Redesigning an antibody Fv against the acyl carrier protein NodF

The target is NodF from Hoeflea marina, an acyl carrier protein: a small protein that holds acyl chains while enzymes work on them. The sequence used may be one domain of it.

Target sequence (NodF): MRNQEIFETTRRIIAERAELDPASITHDTALADLDIHSLDLTEIIFDIEESFNIEVELDTVAAWEKLKTVDNIVALVAVLTGKDA

The site is formed by helices and the loops beside them. It is strongly acidic, with Glu16, Glu19, Asp35, Asp40, Glu43, Asp47, Glu49, Glu50, Glu55 and Asp59 all within it. Set among these charges are greasy side chains, chiefly Leu39, Phe46 and Trp64, and one basic residue, Arg17.

The binder is an antibody Fv. Residues marked H: (heavy chain) or L: (light chain) are the binder's, counted sequentially along each chain; unmarked residues are NodF's. Every structure and every outcome here was computed by a model, not measured, so experiments might show something different.

Starting binder, heavy then light chain: VH: EVQLVQSGAEVKKPGESLKISCKGSGYTFTDARIGWVRQMPGEGLEWLGIISPETSFTKYSPSFQGQVTISVDKSINTAYLHWSSLKASDTAMYFCARVPRGPTKSRSSGLVMAPWGQGTLVTVSS VL: EIQMTQSPSTLSASVGDRVTITCRASQSVGDVLAWYQQKPGKAPKLLIYKASTLHSGVPSRFSASGSGTEFTLTISGLQPDDFATYYCQQLFSSNFAFGQGTKVEIK

The two are predicted to dock like this:
């Protein structure tokens, strides 16, 4: 399933940066709880963009505030990949 | 020593095509991204776009989308900037720069552009 | 698209002066901001990354601070080698925009 593939890729990327077991990351995991500072999130998003060949716009305060949980990222990627189909 | 070496200066006429190059050495070329920057005569630095050599994934500045093509040949550690039809307003110095990927444990590292190539002067005049 | 605005555009100073250059972002860029020095005919040289971290080999008279939308670069005890143009750059969003530059000239 496409959303499950997006979730699995997203949690692998995040787990690598946070040095966590991927299994400890769920849809509802808050990014702030993973001790990731702003630079790490920027790199995480870039890795996701490259993995799915999409462009994620992060140049507004509203965009950053919407990316609070893993599921927020998954939902955004799902919309962007659907538009590129 | 990590180096980026750019192709030599170019003098072209409007409407001609041009491809300039940026060759990386002293590091694993696919471990970092390559960014391109324009500087028009007497003016500041302008971001053009970035490429990931491993995947050829590119992102362009919105101002330059569709005006120039960024590409890479990772077998020869070289990135390119390509115009299909030059305009006089393309007259500028063009720089490439290495944009390292943050390492996995890089909580103290920042995105950065270093080192830079020496620049390629492109002059477009009739 | 994030806009980066530097001030002043030109700054006249003497050797030994303390100079401060300001960079403002139209939206928050966190601490994902770099400073560069450029001399005529040369490629830019990295000074500061992550808003305040000195790049290897950069003299300690250079310092920087800020986060979010407002950033400063300070040169304490200006030297002859420091007369150049300085640029900030945000690397937070995909449009890695530069400020317009600040030229530091001999008074």
């Amino acid at each position: 399933m496409r959303n499950q593939e997006i979730f699995e890729t997203t949690r692998r990327i995040i787990a690598e940066r946070a040095e966590l077991d991927p299994a400890s990351i769920t849809h509802d995991t808050a990014l702030a709880d993973l001790d990731i500072h702003s630079l790490d999130l920027t790199e995480i998003i870039f890795d996701i963009e490259e993995s799915f060949n999409i462009e994620v716009e992060l140049d507004t305060v509203a965009a950053w505030e919407k990316l609070k949980t893993v599921d927020n990222i998954v939902a955004l990627v799902a919309v962007l990949t659907g538009k590129d189909a | 020593e990590v180096q980026l070496v750019q192709s030599g200066a170019e003098v072209k006429k409007p409407g001609e095509s041009l491809k300039i190059s940026c060759k990386g050495s002293g590091y694993t070329f696919t471990d970092a991204r390559i960014g391109w920057v324009r500087q028009m005569p007497g003016e500041g630095l302008e971001w053009l776009g970035i490429i990931s050599p491993e995947t050829s994934f590119t992102k362009y500045s919105p101002s330059f989308q569709g005006q120039v093509t960024i590409s890479v040949d990772k077998s020869i550690n070289t990135a390119y900037l390509h115009w299909s039809s030059l305009k006089a307003s393309d007259t500028a110095m063009y720089f490439c720069a290495r944009v390292p990927r943050g390492p996995t444990k890089s909580r103290s590292s920042g995105l950065v552009m270093a080192p830079w190539g020496q620049g390629t002067l492109v002059t477009v005049s009739s | 698209e994030i806009q980066m605005t530097q001030s002043p555009s030109t700054l006249s100073a003497s050797v030994g002066d303390r100079v401060t250059i300001t960079c403002r972002a139209s939206q928050s860029v966190g601490d994902v901001l770099a400073w560069y020095q450029q001399k005529p005919g040369k490629a830019p040289k990295l000074l500061i990354y992550k808003a305040s971290t000195l790049h290897s080999g950069v003299p300690s008279r250079f310092s920087a601070s800020g986060s979010g939308t407002e950033f400063t670069l300070t040169i304490s005890g200006l030297q002859p080698d420091d007369f150049a143009t300085y640029y900030c750059q945000q690397l937070f969003s995909s449009n890695f925009a530069f400020g317009q530059g600040t030229k530091v000239e001999i008074k």

In the starting model, H:Arg33 paired with Glu43 and Asp47, H:Lys59 with Glu49, and H:Arg101 with Asp47 and Glu50. H:Phe57 lay against Glu49, Glu50, Asn53 and Ile54. The light chain reached Leu39, Trp64 and the loop around Asp59. This design was the first reference; each step below was compared with the best design up to that point.

The first step was L:Phe92Ile + L:Phe96Tyr, both in CDR-L3. L:Phe92 packed on Trp64, while L:Phe96 had no steady contact with the target. The pair was predicted to bind better and became the reference. L:Ile92 still packed on Trp64 and L:Tyr96 still touched nothing steadily, so the direct contacts do not explain the gain. Elsewhere, H:Ser52 gained a hydrogen bond to Glu50, but H:Arg33 lost its pairing with Glu43.

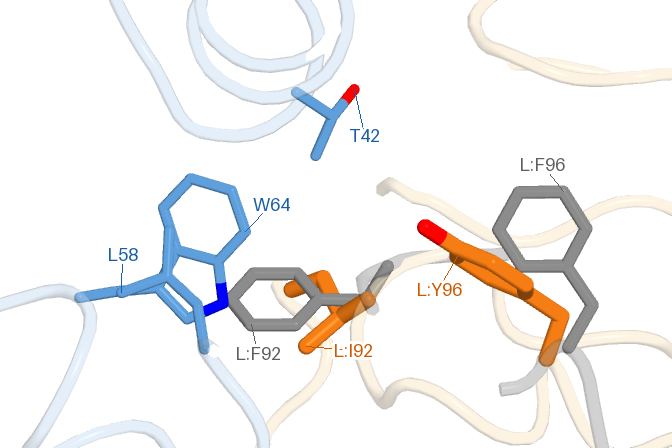
L:Phe92Ile and L:Phe96Tyr near Thr42, Leu58 and Trp64, with the old side chains in gray, the new ones in orange and the target's residues in blue. Only one of the repeated predictions is pictured each time, with dashes for its possible hydrogen bonds; a bond that most other predictions lack is treated as absent in the text.

Next came H:Ser52Arg + H:Gly110Ile + L:Ser28Met. H:Ser52 hydrogen-bonded to Glu50, the backbone of H:Gly110 bonded to Glu43, and L:Ser28 just grazed Val61. Predicted binding was far worse, and the reference stood. H:Arg52 did form salt bridges with Asp47 and Glu50, but H:Ile110 and L:Met28 made no steady contact. The likely cost was the lost bond to Glu43, along with disturbed packing by H:Ile50 and H:Phe57; new charge pairs did not make up for it.

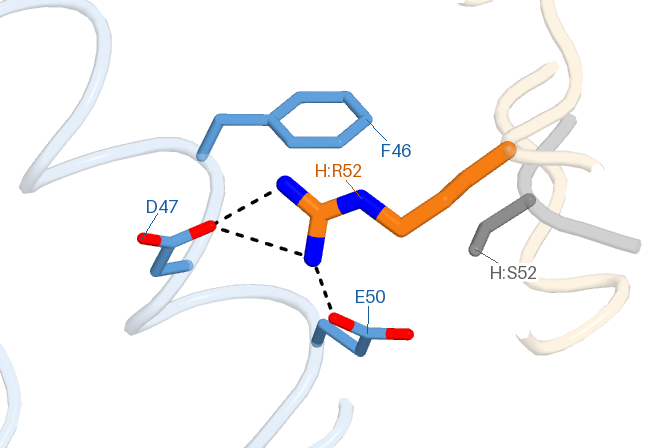
H:Ser52Arg beside Phe46, Asp47 and Glu50.

The step after that was H:Thr104Val + L:Ser94Asp. H:Thr104, in CDR-H3, bonded to Arg17 through its backbone and to Glu19 through its side chain. L:Ser94 hydrogen-bonded to Asp59. Predicted binding was reduced, so neither swap was kept. H:Val104 held the backbone bond to Arg17 and packed on Arg17, Asp40 and Glu43, but could no longer bond to Glu19. L:Asp94 sat near Glu55 and Asp59, where negative charges probably repelled one another.

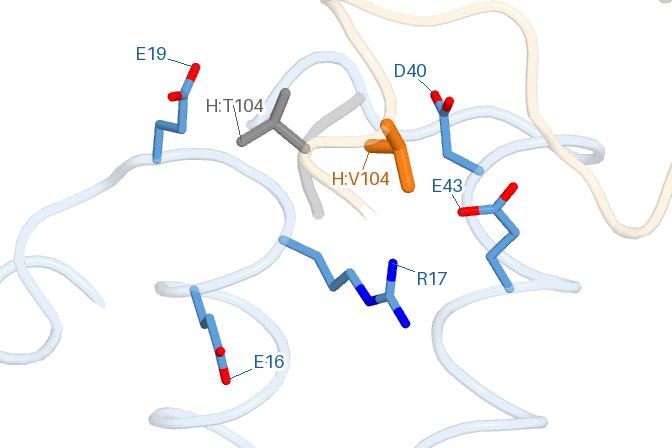
H:Thr104Val with Glu16, Arg17, Glu19, Asp40 and Glu43 drawn.

H:Thr104His + H:Lys105Tyr + H:Gly110Tyr changed three positions in CDR-H3. Besides the bonds of H:Thr104 and H:Gly110 already described, H:Lys105 formed a salt bridge with Asp35, bonded to the backbone of Leu34, shared a backbone bond with Arg17 and packed on Arg17 and Asp40. The trio was predicted to bind worse, and the reference was unchanged. H:Tyr105 packed on Arg17, Ala18 and Ile36, while H:His104 and H:Tyr110 made only glancing contact. Losing the positive charge opposite Asp35 is a plausible cause, though the three swaps were not separated.

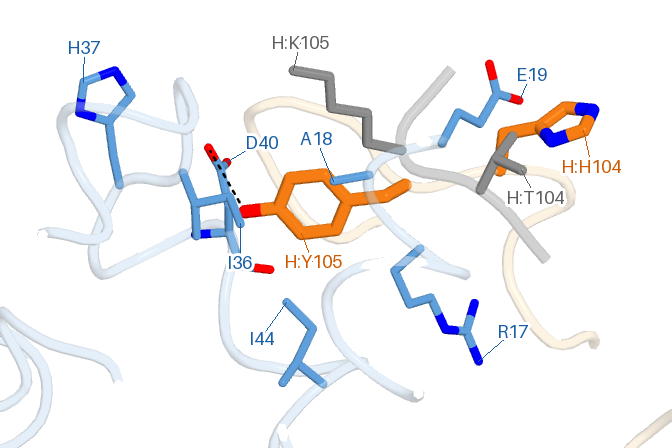
H:Lys105Tyr and H:Thr104His with Arg17, Ala18, Glu19, Ile36, His37, Asp40 and Ile44 drawn.

Then H:Thr55Asp + L:Ser28Phe + L:Ser94His was tried. H:Thr55 hydrogen-bonded to Glu50 and packed on it, L:Ser28 grazed Val61, and L:Ser94 bonded to Asp59. Predicted binding dropped a long way, and all three swaps were dropped. H:Asp55 faced Glu50 with a like charge, a probable source of repulsion. The other two found new partners: L:Phe28 packed on Val61, and L:His94 reached Thr42, Phe46 and Glu49, giving up Asp59.

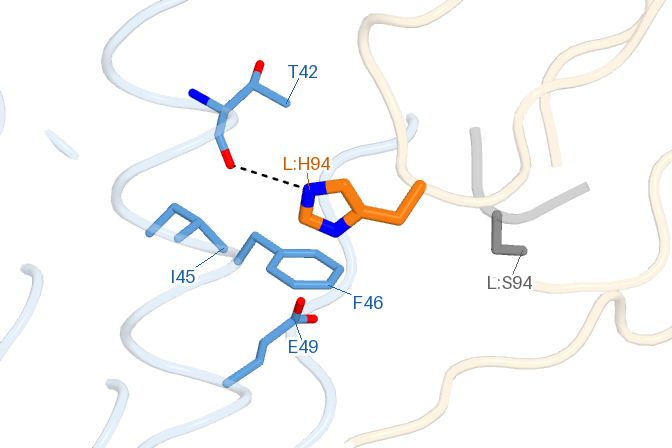
L:Ser94His near Thr42, Ile45, Phe46 and Glu49, with the old binder laid onto the new pose.

H:Pro103Glu + H:Lys105Asn returned to CDR-H3. H:Pro103 lay at the edge of Glu16 and Arg17; H:Lys105 had the Asp35 salt bridge and its neighboring bonds. The result was again worse than the reference, which stayed in place. Neither H:Glu103 nor H:Asn105 kept a steady contact, and H:Thr104 lost its hold on Glu19. Asparagine carries no charge to pair with Asp35, which may account for part of the loss.

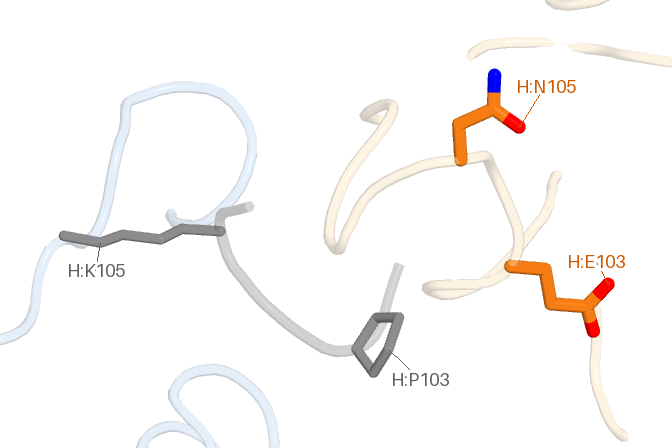
H:Lys105Asn and H:Pro103Glu, with the old binder laid onto the new pose and no target residue close enough to be drawn.

The following step was H:Phe57Tyr + H:Arg101Gly. H:Phe57, in CDR-H2, packed on Phe46, Glu49, Glu50, Asn53 and Ile54, and H:Arg101 formed a salt bridge with Glu50. Predicted binding was reduced, and the reference was retained. H:Tyr57 kept most of that packing and added a hydrogen bond to the backbone of Ile54, whereas H:Gly101 only brushed Arg17 and Glu43. The missing positive charge at 101 is a reasonable suspect, but the pairing leaves the tyrosine's effect open.

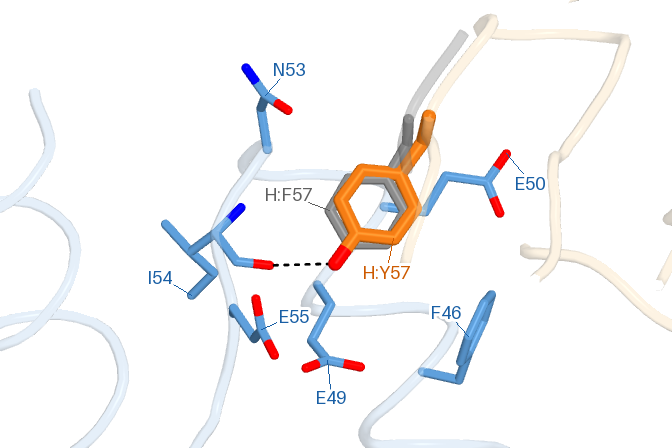
H:Phe57Tyr with Phe46, Glu49, Glu50, Asn53, Ile54 and Glu55 drawn.

H:Arg33Lys + H:Phe57Ser came next. H:Arg33, in CDR-H1, packed on Phe46 and paired with Asp47; H:Phe57 covered the surface just described. The double swap was predicted to bind far worse and was set aside. The model could not settle on a reliable placement for the variant, so its contacts cannot be read. Lysine keeps the positive charge while serine gives up a large aromatic surface, so lost packing may matter here, though the two were not tested apart.

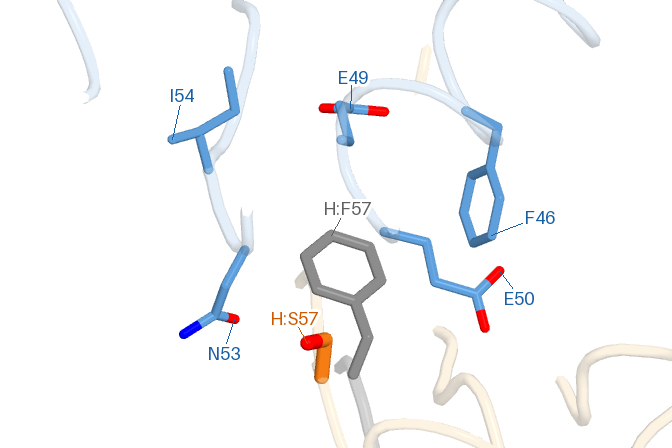
H:Phe57Ser with Phe46, Glu49, Glu50, Asn53 and Ile54 drawn, the variant laid onto the earlier design's pose.

In H:Arg33Gln + H:Ser108Glu, the first residue again supplied packing on Phe46 and the salt bridge with Asp47. H:Ser108 hydrogen-bonded to Arg17 and Asp40 and packed on Leu39. Predicted binding was worse, leaving the reference as it was. H:Gln33 still packed on Phe46 but, being neutral, had no salt bridge; H:Glu108 lost its steady contacts. Removing a positive charge and adding a negative one both seem ill suited to so acidic a site.

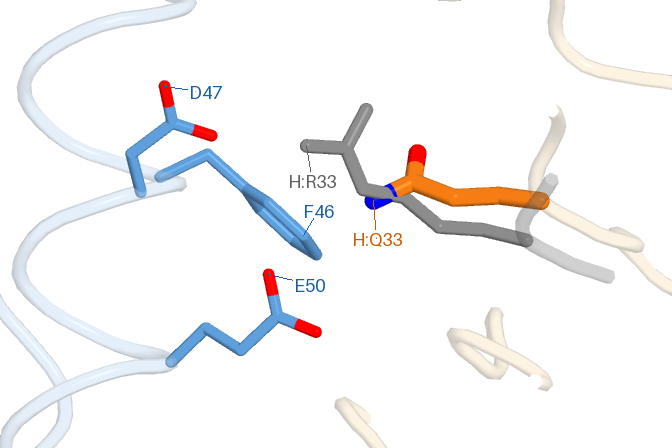
H:Arg33Gln beside Phe46, Asp47 and Glu50.

Another step joined H:Glu54Tyr + H:Ser109Gln. H:Glu54 made no steady contact, and H:Ser109 bonded to Glu43 through its backbone. This design was predicted to bind better, and both swaps were carried forward. H:Tyr54 still touched nothing steadily, and H:Gln109 kept the same backbone bond. Removing a negative charge may have helped, and H:Arg101 gained a salt bridge with Glu16, but the contacts do not settle the reason.

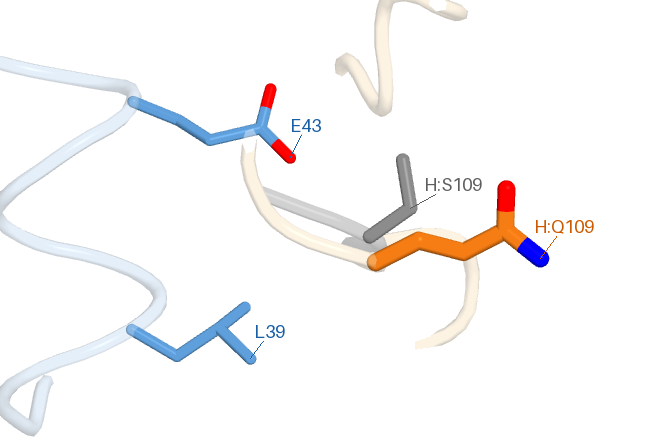
H:Ser109Gln near Leu39 and Glu43.

H:Phe57His + H:Leu111Ile was tested on this new reference. H:Phe57 packed on Phe46, Glu49, Glu50 and Asn53, and H:Leu111 packed on Phe46. Predicted binding was far worse, so the reference did not change. H:His57 kept much of the packing and hydrogen-bonded to Glu49, while H:Ile111 moved to Leu39. Histidine is smaller and more polar than phenylalanine, perhaps a poorer cover for Phe46; H:Ile50 lost its packing there too.

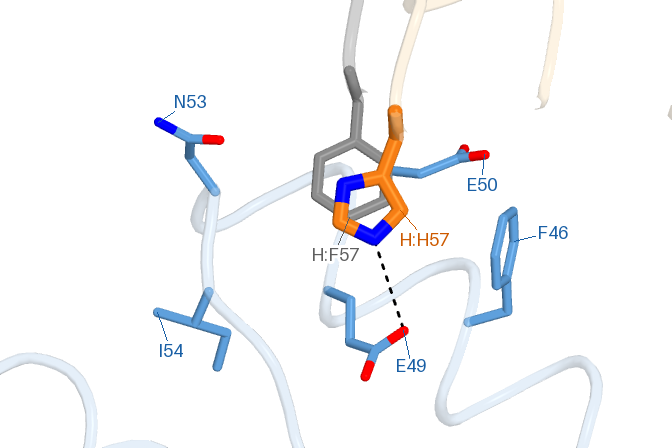
H:Phe57His with Phe46, Glu49, Glu50, Asn53 and Ile54 drawn.

With H:Ser106Arg + H:Ser108Thr, attention returned to CDR-H3. H:Ser106 skimmed Glu19, and H:Ser108 hydrogen-bonded to Arg17 and Asp40. The pair was predicted to bind worse and was not kept. H:Arg106 did form a salt bridge with Glu19, and H:Thr108 kept Arg17 and packed on Leu39 but lost Asp40. The new charge pair apparently did not repay losses elsewhere, including the H:Arg101 salt bridge with Glu16 and backbone bonds to Glu43.

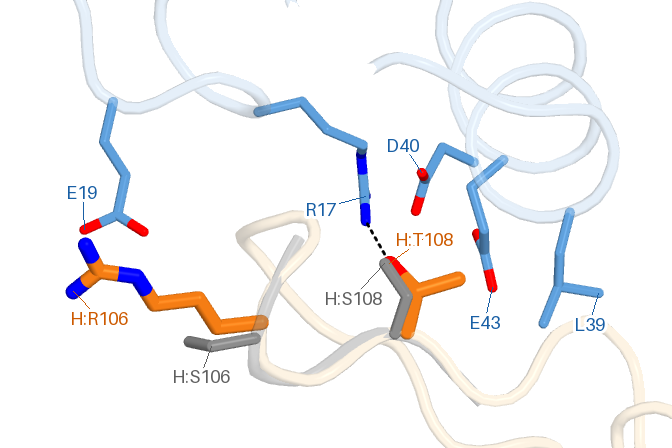
H:Ser108Thr and H:Ser106Arg with Arg17, Glu19, Leu39, Asp40 and Glu43 drawn.

H:Arg33Ser + H:Phe57Pro + H:Thr104Ile altered three contact residues: H:Arg33 on Phe46 and Asp47, H:Phe57 on its usual patch, and H:Thr104 on Glu19. Predicted binding fell far below the reference, which remained. No trustworthy placement emerged, so no new contacts can be described. The trio removes a charge, an aromatic ring and a polar group together, and their shares cannot be told apart.

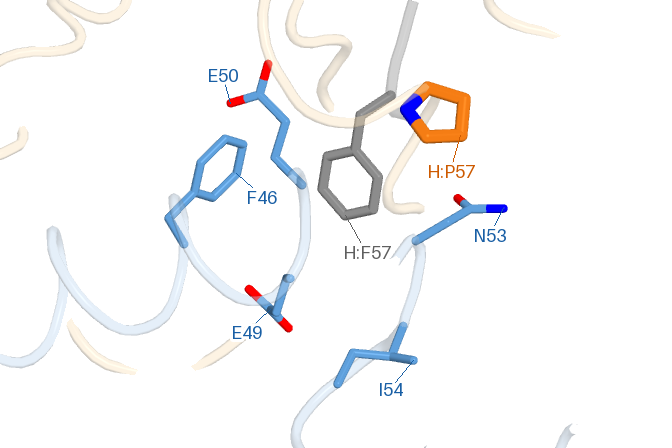
H:Phe57Pro with Phe46, Glu49, Glu50, Asn53 and Ile54 drawn, the variant laid onto the earlier design's pose.

H:Tyr54Lys + H:Arg107Glu + L:Gly30Phe changed three residues that had no steady target contact. Predicted binding was improved, and the trio entered the reference. L:Phe30, in CDR-L1, now packed on Ser38 and Trp64, while H:Lys54 came near Glu50 and H:Glu107 remained without steady contact. Aromatic surface against Trp64 is the most visible likely reason, although some H-chain bonds to Glu43 and Asp40 were lost and the swaps were not isolated.

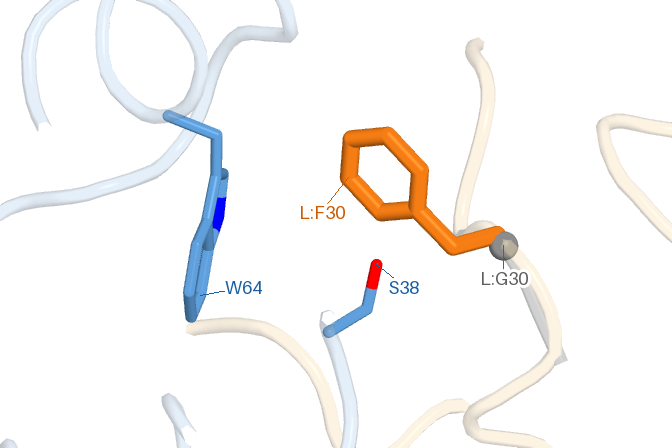
L:Gly30Phe beside Ser38 and Trp64.

H:Pro103Tyr + L:Phe30Ser + L:Leu91Gly followed. H:Pro103 grazed Glu16 and Arg17, L:Phe30 packed on Ser38 and Trp64, and L:Leu91 grazed Thr42. The combination was predicted to bind worse, and the reference held. H:Tyr103 packed on Glu16 and L:Ser30 hydrogen-bonded to Ser38, but the contact with Trp64 was gone. Losing that aromatic surface probably hurt, with the other two swaps as possible contributors.

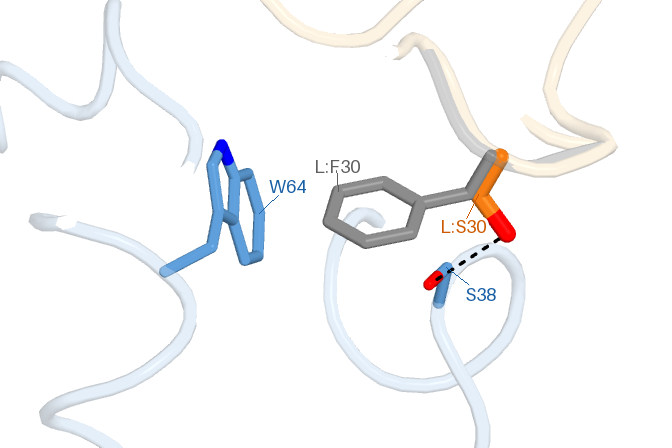
L:Phe30Ser beside Ser38 and Trp64.

The best design is therefore the one that took in L:Phe30, H:Lys54 and H:Glu107, on top of L:Ile92, L:Tyr96 and H:Gln109. It is predicted to bind far better than the starting binder.

Final binder, heavy then light chain: VH: EVQLVQSGAEVKKPGESLKISCKGSGYTFTDARIGWVRQMPGEGLEWLGIISPKTSFTKYSPSFQGQVTISVDKSINTAYLHWSSLKASDTAMYFCARVPRGPTKSESQGLVMAPWGQGTLVTVSS VL: EIQMTQSPSTLSASVGDRVTITCRASQSVFDVLAWYQQKPGKAPKLLIYKASTLHSGVPSRFSASGSGTEFTLTISGLQPDDFATYYCQQLISSNYAFGQGTKVEIK

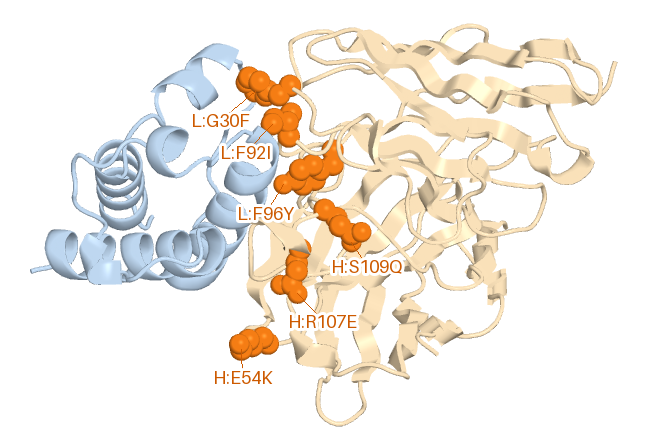
The whole final complex, with NodF in pale blue, the binder in pale orange and the side chains that differ from the start as orange spheres.

What does this target want from a binder? The predictions favor positive side chains facing its acids: H:Arg33 toward Glu43 and Asp47, H:Lys59 toward Glu49, H:Arg101 toward Asp47, and H:Lys105 toward Asp35. Every replacement tried at 33, 101 and 105 came in a design that fared worse, though always with other swaps. Position 33 seems to need more than charge, since lysine did not rescue its design.

They also favor a large aromatic residue at H:57, over Phe46 and its neighbors. Tyrosine, serine, histidine and proline all appeared in poorer designs, with tyrosine's the least damaged. On the light chain, an aromatic at L:30 and a greasy residue at L:92 suit Trp64.

Small polar residues look best at H:55, H:104, H:108 and L:94, where they bond to Glu50, Glu19, Arg17 and Asp59; glycine at H:110 leaves room for a backbone bond to Glu43. What to avoid is added negative charge close to the acids, as at H:55 and L:94, and bulk at H:110. Nor should an extra salt bridge be counted on by itself: arginine at H:52 and H:106 made new ones in designs that were still predicted to bind worse. Because most swaps were tested together, these are leanings, not proven rules.